The face of the target covered here is strongly basic, with lysines and arginines set around greasy patches. It runs over two helices, the strands beside them and the loops between. The target is the protein component of Ribonuclease P from Rhodobacterales, which helps an RNA enzyme trim the leading end of tRNA precursors. The binder is an antibody Fv, a VH paired with a VL. The structures and the rankings below are all a prediction model's reading of the interface; nothing has been tested at the bench, and whether any of these designs binds is unknown.

Target sequence: MFFTKESQPAADPQKNILARLSSRNQFIAVSKGHRAFCKGLIVQALPQHPINGKKIRVGFTCSKKVGNAVTRNRAKRRLREVARTILPISGFSGWDYVLIGRVQTTVGVSFAELKADLRQALLTIHTSTKI

Starting binder, VH and VL: VH: EVKLVESGGGLVQPGGSLTLSCATSGFTISLFNMYWVRQTPEKRLEWVAYILSSGGDTYYSDAVKGRFTISRDNAKNTLFLQMSRLKSEDTAVYYCARQGLLGGSYWGQGTSVTVSS VL: DVVMTQTPLSLPVSLGDQASISCRSSQSLEDINGNNYLHWYLQKPGQSPKLLIYKVSNRASGVPDRFSGSGSGTDFTLKISRVEAEDLGVYFCSQENEEPRITFGGGTKLEIK

Here is the predicted structure of the unmutated complex.
Amino acid sequence: MFFTKESQPAADPQKNILARLSSRNQFIAVSKGHRAFCKGLIVQALPQHPINGKKIRVGFTCSKKVGNAVTRNRAKRRLREVARTILPISGFSGWDYVLIGRVQTTVGVSFAELKADLRQALLTIHTSTKI
Amino acid sequence: EVKLVESGGGLVQPGGSLTLSCATSGFTISLFNMYWVRQTPEKRLEWVAYILSSGGDTYYSDAVKGRFTISRDNAKNTLFLQMSRLKSEDTAVYYCARQGLLGGSYWGQGTSVTVSS
Amino acid sequence: DVVMTQTPLSLPVSLGDQASISCRSSQSLEDINGNNYLHWYLQKPGQSPKLLIYKVSNRASGVPDRFSGSGSGTDFTLKISRVEAEDLGVYFCSQENEEPRITFGGGTKLEIK
Repeated sequence: MFFTKESQPAADPQKNILARLSSRNQFIAVSKGHRAFCKGLIVQALPQHPINGKKIRVGFTCSKKVGNAVTRNRAKRRLREVARTILPISGFSGWDYVLIGRVQTTVGVSFAELKADLRQALLTIHTSTKI
Repeated sequence: EVKLVESGGGLVQPGGSLTLSCATSGFTISLFNMYWVRQTPEKRLEWVAYILSSGGDTYYSDAVKGRFTISRDNAKNTLFLQMSRLKSEDTAVYYCARQGLLGGSYWGQGTSVTVSS
Repeated sequence: DVVMTQTPLSLPVSLGDQASISCRSSQSLEDINGNNYLHWYLQKPGQSPKLLIYKVSNRASGVPDRFSGSGSGTDFTLKISRVEAEDLGVYFCSQENEEPRITFGGGTKLEIK
């Protein structure tokens, strides 16, 4: 009997290639998973079906409440950059994430603060969902 | 295993002050957003105050803004609600709650606050 | 704030009956991905509210399958297929779409006829 490698973090940056979620069904599935509310963003997370491999996949959404199309695009750009910086280090391989923009704060907080928010959300989700 | 235990309630006169505590165990408080909800004598549930896991960002209902302060001590796994300038409409059972990651929350057993002359 | 309206306020039943409780929100709770952050709590006599159903239709751990939730947008329903004595108490719906500003329905008391 063994206690498996699944208890170890999968956040090896050399192995974590980010991919994008692209289908509506993928976003819907992740929305049913774990959710962490932060000042600058909301993070949703769900482990993938084992067949989908070991990549980290990430999607981005901003509702119309965030603002007009220009504001929503700016919010998404900031979220993409935060994900590119943080998920290879702190994300778990084999997990899907959706980063959700928030009214005013996603574009308003500093980039350092937004990165700290994503790190905190990942810590909360992955510490709390282990075994 | 997750436990939240409120204390510090009691009888207080209008205009008085009271500090509620919520001792937590079975989870790391610094990882979770937490909040206070109160249940009035009419049994209505009202959100009171909310604190982010970072500990620096707080939010208050309009009914208590400027009078109540939510805070936490992560080293002691304890959430606080400092209440001042209490009014009769603040009479309620106060629950502390830890946000759930799938939805909804875990609540304590509550502590009773009565504001009466 | 999102106003949550529950009906009925009191629901007298006999054991074994089906029960149905309605919750209506003043604005849509549906997010961009079709998910509704609408939850149900049960407060048994002398106890604090306990999570029963999260995100419309997902039963919390230990909740029997005679409880089911449904709905979307502004209209939500909790059903109990066969009421047992342990089901008696006050049911509350709650929305978390506007976190940190969480709001609750006024409650529905399930009681014996």

Residues are numbered sequentially along each chain as shown, not by an antibody scheme. In the starting model, VH Leu31 sits against Leu123, Thr124 and Thr127 of the target, while VH Leu52 covers Phe37 and Lys39. On the VL side, Glu98 and Glu99 pair with Lys65 and Arg35. Each variant below is compared with the working design, meaning the best one so far.

The first variant carries three substitutions: VH Asp57 to Glu, VL Asn35 to Ile and VL Glu99 to Tyr. Asp57 forms a salt bridge with target Lys39, Asn35 hydrogen-bonds to the backbone of Ser31, and Glu99 forms a salt bridge with Arg35 while resting on Phe37. The variant is predicted to bind more weakly, so the start remains the working design. Glu57 keeps its bridge, but Ile35 retains only packing against Ser31, and Tyr99 only packing against Phe37. The likely cost is the lost polar and charged pairing, though the trio can't be separated.

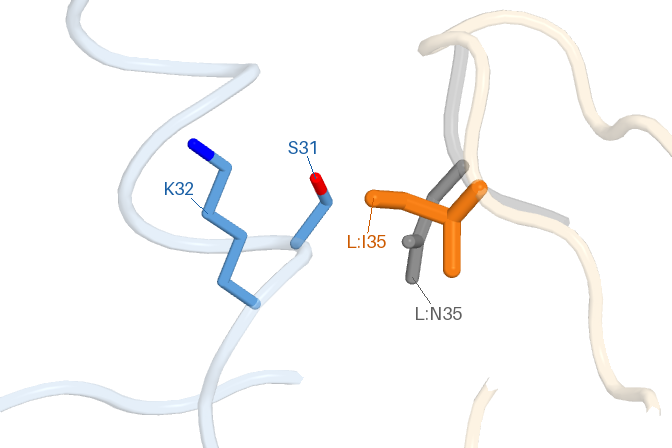
VL Asn35 to Ile beside target Ser31 and Lys32; old side chain gray, new one orange, target residues blue. Each close-up shows one of several predicted models, with close polar atoms joined by dashes; a bond that most other predictions lack is treated as absent in the text.

Next come VH Leu101 to Pro and VL Asn33 to Tyr. Leu101 pairs backbone to backbone with Arg35 and sits on Thr124; Asn33 only grazes a pocket lined by Phe27, Ile28, Ser31, Gln44 and Thr61. By the score this variant is far inferior, and it is dropped. The model finds no reliable placement for it, so there are no new contacts to read. Proline lacks a backbone N-H and is rigid, which may upset the pairing at Arg35.

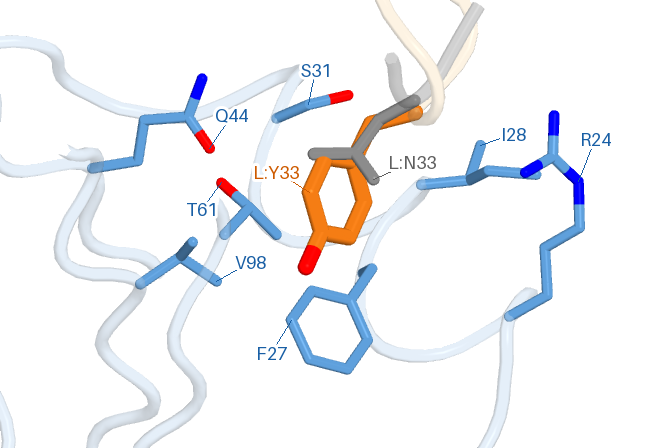
VL Asn33 to Tyr, laid onto the earlier design's pose, near target Phe27, Ile28, Ser31, Gln44 and Thr61.

Another variant pairs VH Tyr59 to Asp with VL Asp31 to Thr. Both old residues sit at the margin, Tyr59 near Arg102 and Asp31 near Gln44. The prediction is much weaker binding, and the working design stays put. Again the modelled complex has no dependable arrangement. Contacts this slight don't explain so large a drop.

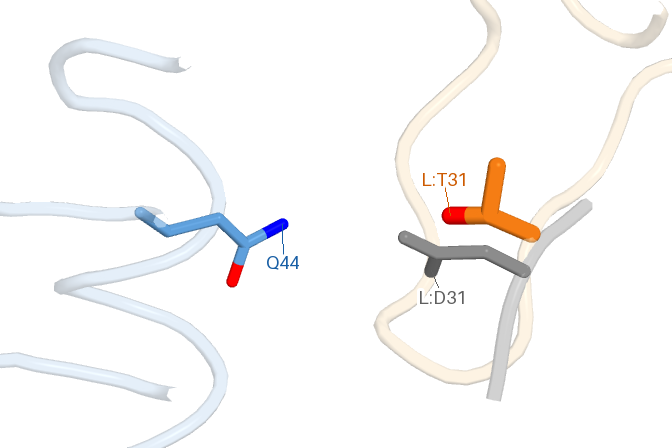
VL Asp31 to Thr, close to target Gln44.

Two VH leucines change together: Leu31 to Glu and Leu52 to Ile. Leu31 packs against Leu123, Thr124 and Thr127 and makes a backbone hydrogen bond to Thr124; Leu52 lies on Phe37 and Lys39. Far inferior by the score, the pair is not kept, and its docking is left unresolved. A charged glutamate replacing a nonpolar side chain next to Leu123 is a plausible cause, but the change at 52 could contribute.

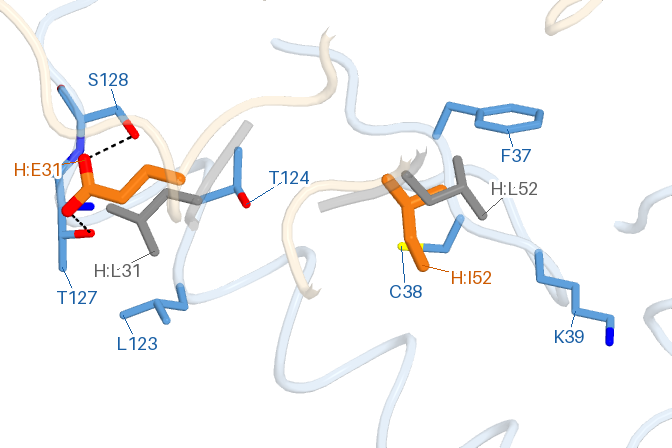
VH Leu31 to Glu and Leu52 to Ile, with target Phe37, Lys39, Leu123, Thr124 and Thr127.

In VL, Asn33 now goes to Gln and Lys55 to Ala. Asn33 has only its light contacts in the pocket, whereas the Lys55 side chain hydrogen-bonds to the backbone of Ser31, Lys32 and Gly33. This variant is predicted to bind more weakly and is set aside. Gln33 does gain hydrogen bonds, to the backbone of Phe27 and to Gln44, and sits against Ser31. Ala55 touches nothing steadily, so the loss of lysine's bonds probably outweighs those gains.

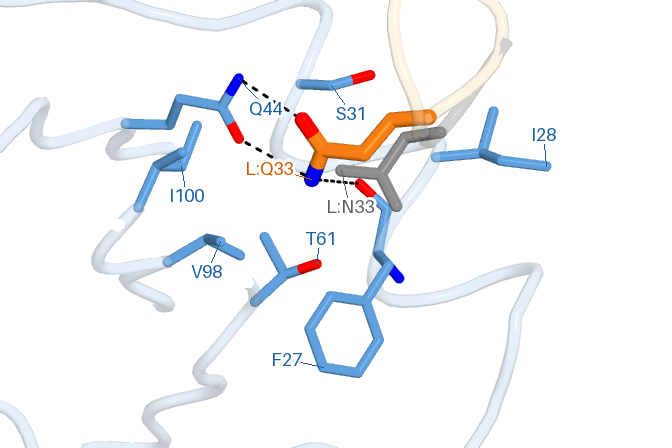
VL Asn33 to Gln among target Phe27, Ile28, Ser31, Gln44 and Thr61.

VH Ser30 to Ala and VH Leu101 to Phe are tried together. Ser30 makes a backbone hydrogen bond to Gln120, and Leu101 has the Arg35 pairing and the Thr124 contact already described. The score puts this variant far below the working design, which is unchanged. Yet Ala30 and Phe101 keep all of those contacts, and Phe101 adds Ser128. The listed contacts simply don't account for the result.

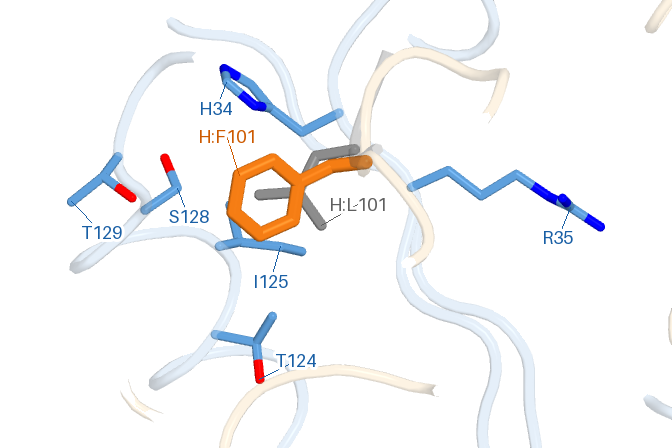
VH Leu101 to Phe beside target His34, Arg35, Thr124 and Ser128.

The substitutions VH Phe32 to His and VL Asn97 to Asp fall at quiet positions: Phe32 skims Thr124 and Ser128, and Asn97 has no lasting contact. This variant is superior by the score and becomes the working design. His32 and Asp97 touch no more than their predecessors did. The changes are elsewhere: VL Glu96 gains a salt bridge with Arg35, while VL Tyr37 loses its hydrogen bond to Gln44. The direct contacts don't explain the gain, and neither substitution can claim it.

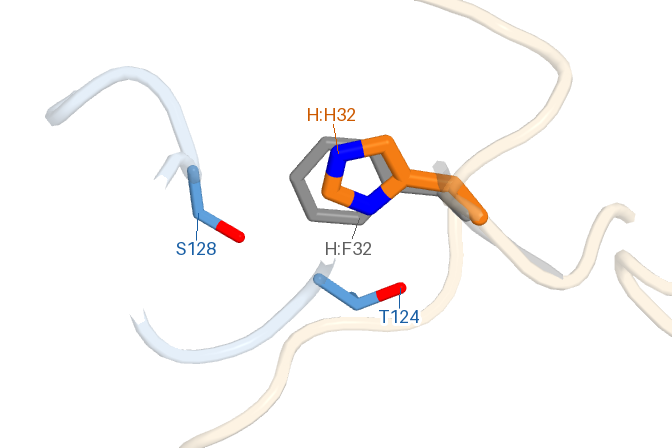
VH Phe32 to His near target Thr124 and Ser128.

On that new background, VH Leu31 goes to Asn and VH Leu102 to Arg. Leu31 still covers Leu123, Thr124 and Thr127, and Leu102 rests on Gly33 and His34. Predicted binding is weaker, and the variant is not carried forward. Asn31 picks up a hydrogen bond to Gln120 but keeps only Leu123 as a packing partner; Arg102 keeps only His34. Swapping two nonpolar side chains for polar ones likely costs greasy contact, and VH Leu101 also leaves Thr124.

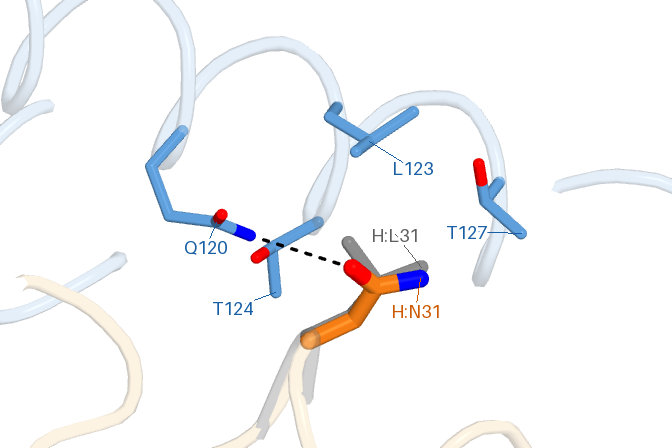
VH Leu31 to Asn with target Gln120, Leu123, Thr124 and Thr127.

VH Ser30 to Gln is combined with VL Asn33 to Phe. Ser30 bonds to Gln120 through its backbone, and Asn33 now sits against Ile28 and Ser31. The model expects tighter binding, and this variant becomes the working design. Gln30 preserves the backbone bond. Phe33 spreads over Phe27, Ser31, Gln44, Thr61 and Ile100, so a large nonpolar ring probably suits this partly greasy pocket better than a small amide, although the two substitutions arrive together.

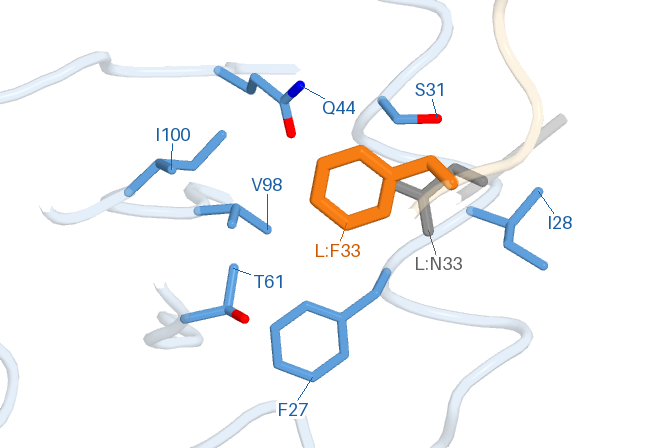
VL Asn33 to Phe in the pocket of target Phe27, Ser31, Gln44, Thr61 and Ile100.

VH Ser54 to Asn and VL Asp97 to Gly follow. Ser54 hydrogen-bonds to Asp117 and packs on Gln120; Asp97 has no firm partner. The score barely separates this variant from the working design, which is retained. Asn54 merely approaches Asp117, Gly97 comes near Arg35, and VL Glu98 loses a backbone hydrogen bond to Arg102. These small losses seem to matter little.

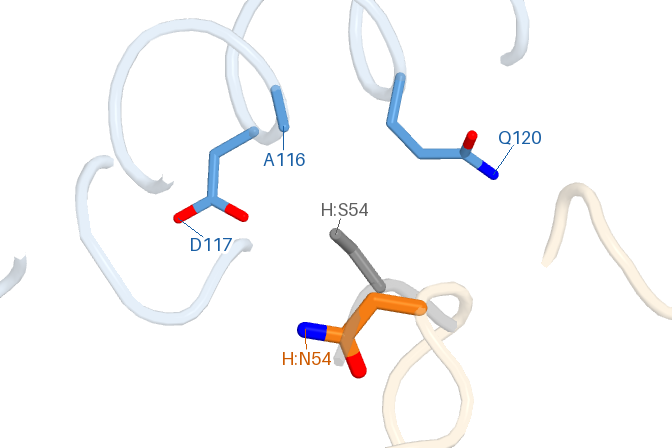
VH Ser54 to Asn near target Asp117 and Gln120.

Now VH Asn33 goes to His while VL Phe33 returns to Asn. The VH Asn33 side chain hydrogen-bonds to the backbone of Phe37, and VL Phe33 fills the pocket just described. This variant is far inferior by the score and is discarded, with no believable docked arrangement. Asn at VL 33 was workable in an earlier working design, so VH His33 is the likelier culprit, but the pair doesn't prove it.

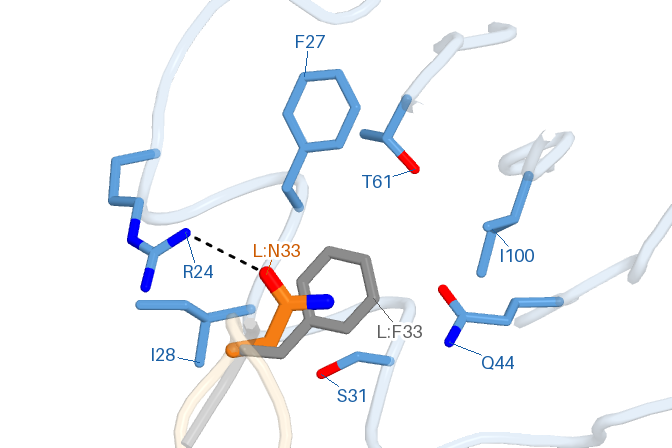
VL Phe33 to Asn, with target Phe27, Ser31, Gln44, Thr61 and Ile100.

Three positions move at once: VH Asp57 to Ser, VL Asn36 to Ser and VL Pro100 to Leu. Asp57 holds its salt bridge with Lys39, while Asn36 and Pro100 have no steady contact in the working design. The result is superior by the score, and all three substitutions are carried forward. Ser57 only brushes Lys39 and Ser36 stays out of contact, but Leu100 settles on Phe37. That nonpolar match may help make up for the lost bridge; VL Glu98 also gains a salt bridge with Lys65.

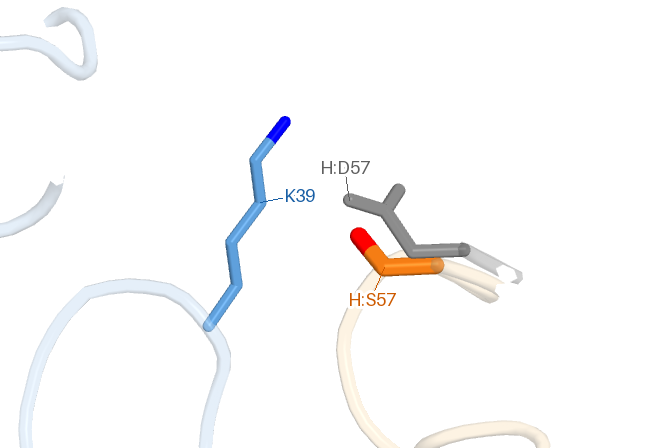
VH Asp57 to Ser beside target Lys39.

VH Leu52 to Asn comes with VL Asn35 to Ser. Leu52 lies over Phe37 and Lys39; Asn35 hydrogen-bonds to the backbone of Ser31 and also to Ser31 and Lys32. Predicted binding falls sharply, the model gives no convincing interface, and the working design stands. Asparagine is a poor nonpolar partner for Phe37, which may be part of the problem, as may the shorter serine.

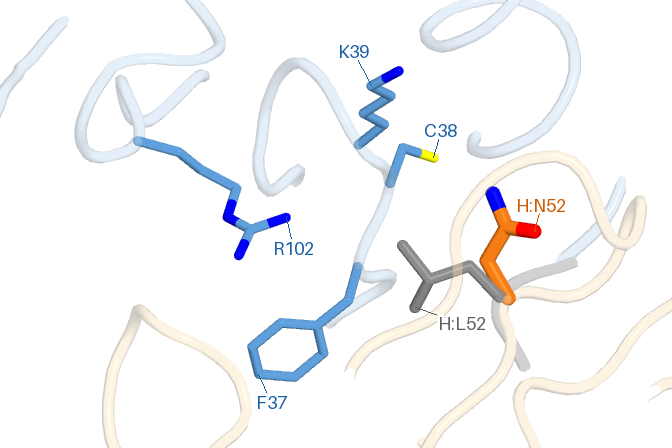
VH Leu52 to Asn near target Phe37, Lys39 and Arg102.

The next trio is VH Ser53 to Gly, VL Phe33 to Leu and VL Tyr37 to Arg. Ser53 lies loosely by Gln120, Phe33 fills its pocket, and Tyr37 rests on Arg35. By the score the variant is level with the working design and does not replace it. Gly53 makes a backbone hydrogen bond to Gln120, Leu33 covers Phe27, Ile28 and Ser31, and Arg37 still packs on Arg35 despite the like charges. Leu33 remaining nonpolar may be why the pocket tolerates it.

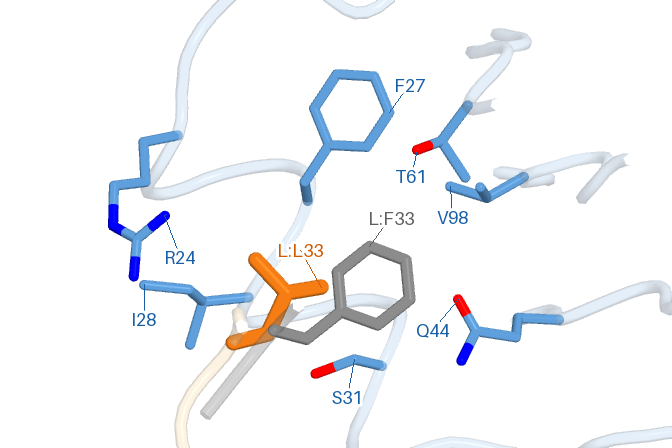
VL Phe33 to Leu with target Phe27, Ile28, Ser31, Gln44 and Thr61.

In VL, Phe33 goes to Gln and Leu100 to Trp. Phe33 has its broad pocket contact, and Leu100 sits on Phe37. This variant is inferior by the score and is left behind. Gln33 hydrogen-bonds to the backbone of Phe27 and to Gln44 but packs only on Ser31, while Trp100 keeps Phe37. Less nonpolar cover in the pocket is the likely cost; VL Glu98 also gives up its salt bridge with Lys65.

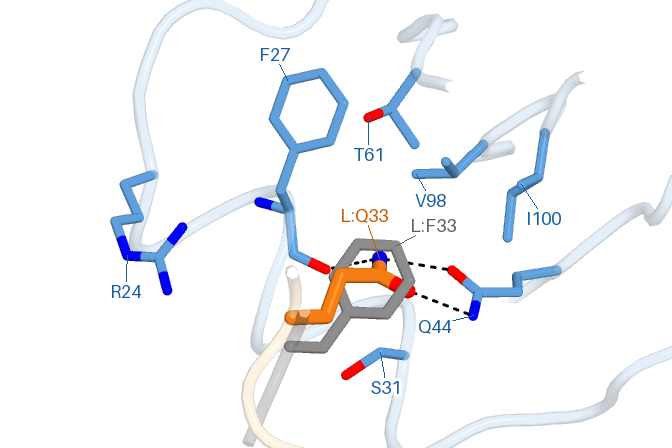
VL Phe33 to Gln among target Phe27, Ser31, Gln44, Thr61 and Ile100.

VH Gln99 to Tyr is paired with VL Ile32 to Asp. Gln99 lies lightly near Arg35 and Phe37, and Ile32 makes a backbone hydrogen bond to Arg24. The variant is predicted to bind more weakly, leaving the working design in place. Tyr99 gains a hydrogen bond to Arg35, and Asp32 keeps the backbone bond. VL Glu98 loses its packing on Lys65, but that hardly explains the drop.

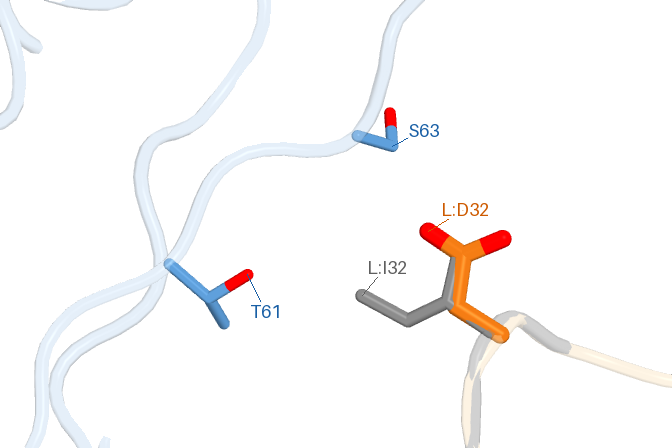
VL Ile32 to Asp near target Thr61 and Ser63.

The best design overall is therefore the one with VH Ser30 to Gln, Phe32 to His and Asp57 to Ser, plus VL Asn33 to Phe, Asn36 to Ser, Asn97 to Asp and Pro100 to Leu. The score places it far above the start, and its modelled interface is confident.

Best design, VH and VL: VH: EVKLVESGGGLVQPGGSLTLSCATSGFTIQLHNMYWVRQTPEKRLEWVAYILSSGGSTYYSDAVKGRFTISRDNAKNTLFLQMSRLKSEDTAVYYCARQGLLGGSYWGQGTSVTVSS VL: DVVMTQTPLSLPVSLGDQASISCRSSQSLEDIFGNSYLHWYLQKPGQSPKLLIYKVSNRASGVPDRFSGSGSGTDFTLKISRVEAEDLGVYFCSQEDEELRITFGGGTKLEIK

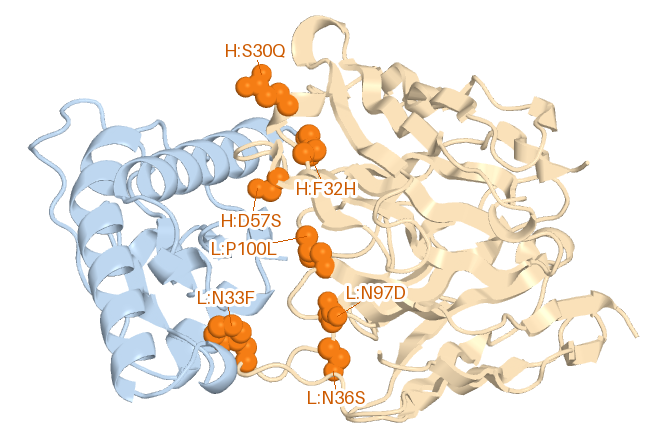
The whole final complex, target pale blue and binder pale orange, with the side chains that differ from the start as orange spheres.

What the predictions favor for this target is nonpolar cover over its greasy patches, framed by well-placed polar and acidic groups. In VH, keep leucine at 31 and 52, facing Leu123 and Phe37: every variant that changes either one ranks lower, though always with a second substitution. Leu101 also looks worth keeping, since both Pro and Phe accompany large drops. Asn33, bonded to the backbone of Phe37, is best left alone.

In VL, position 33 favors a nonpolar side chain. Phe comes in with a gain, Leu holds level, and Gln appears in two weaker variants despite its extra hydrogen bonds. Tyr was tried only alongside Pro101, so it remains unjudged. Leu100 suits Phe37, and Asn35 and Lys55 are sensible to keep for their bonds around Ser31. Acidic side chains at 96, 98 and 99 answer Arg35, Lys65 and Arg102 in the best model.

Not every salt bridge is essential: the one from VH Asp57 to Lys39 disappears in a variant that improves. VH 54 and VL 97 look forgiving. Avoid putting charged or polar groups where leucine covers a greasy patch, and don't count contacts alone, because VH Phe101 keeps all of its predecessor's and still ranks far lower.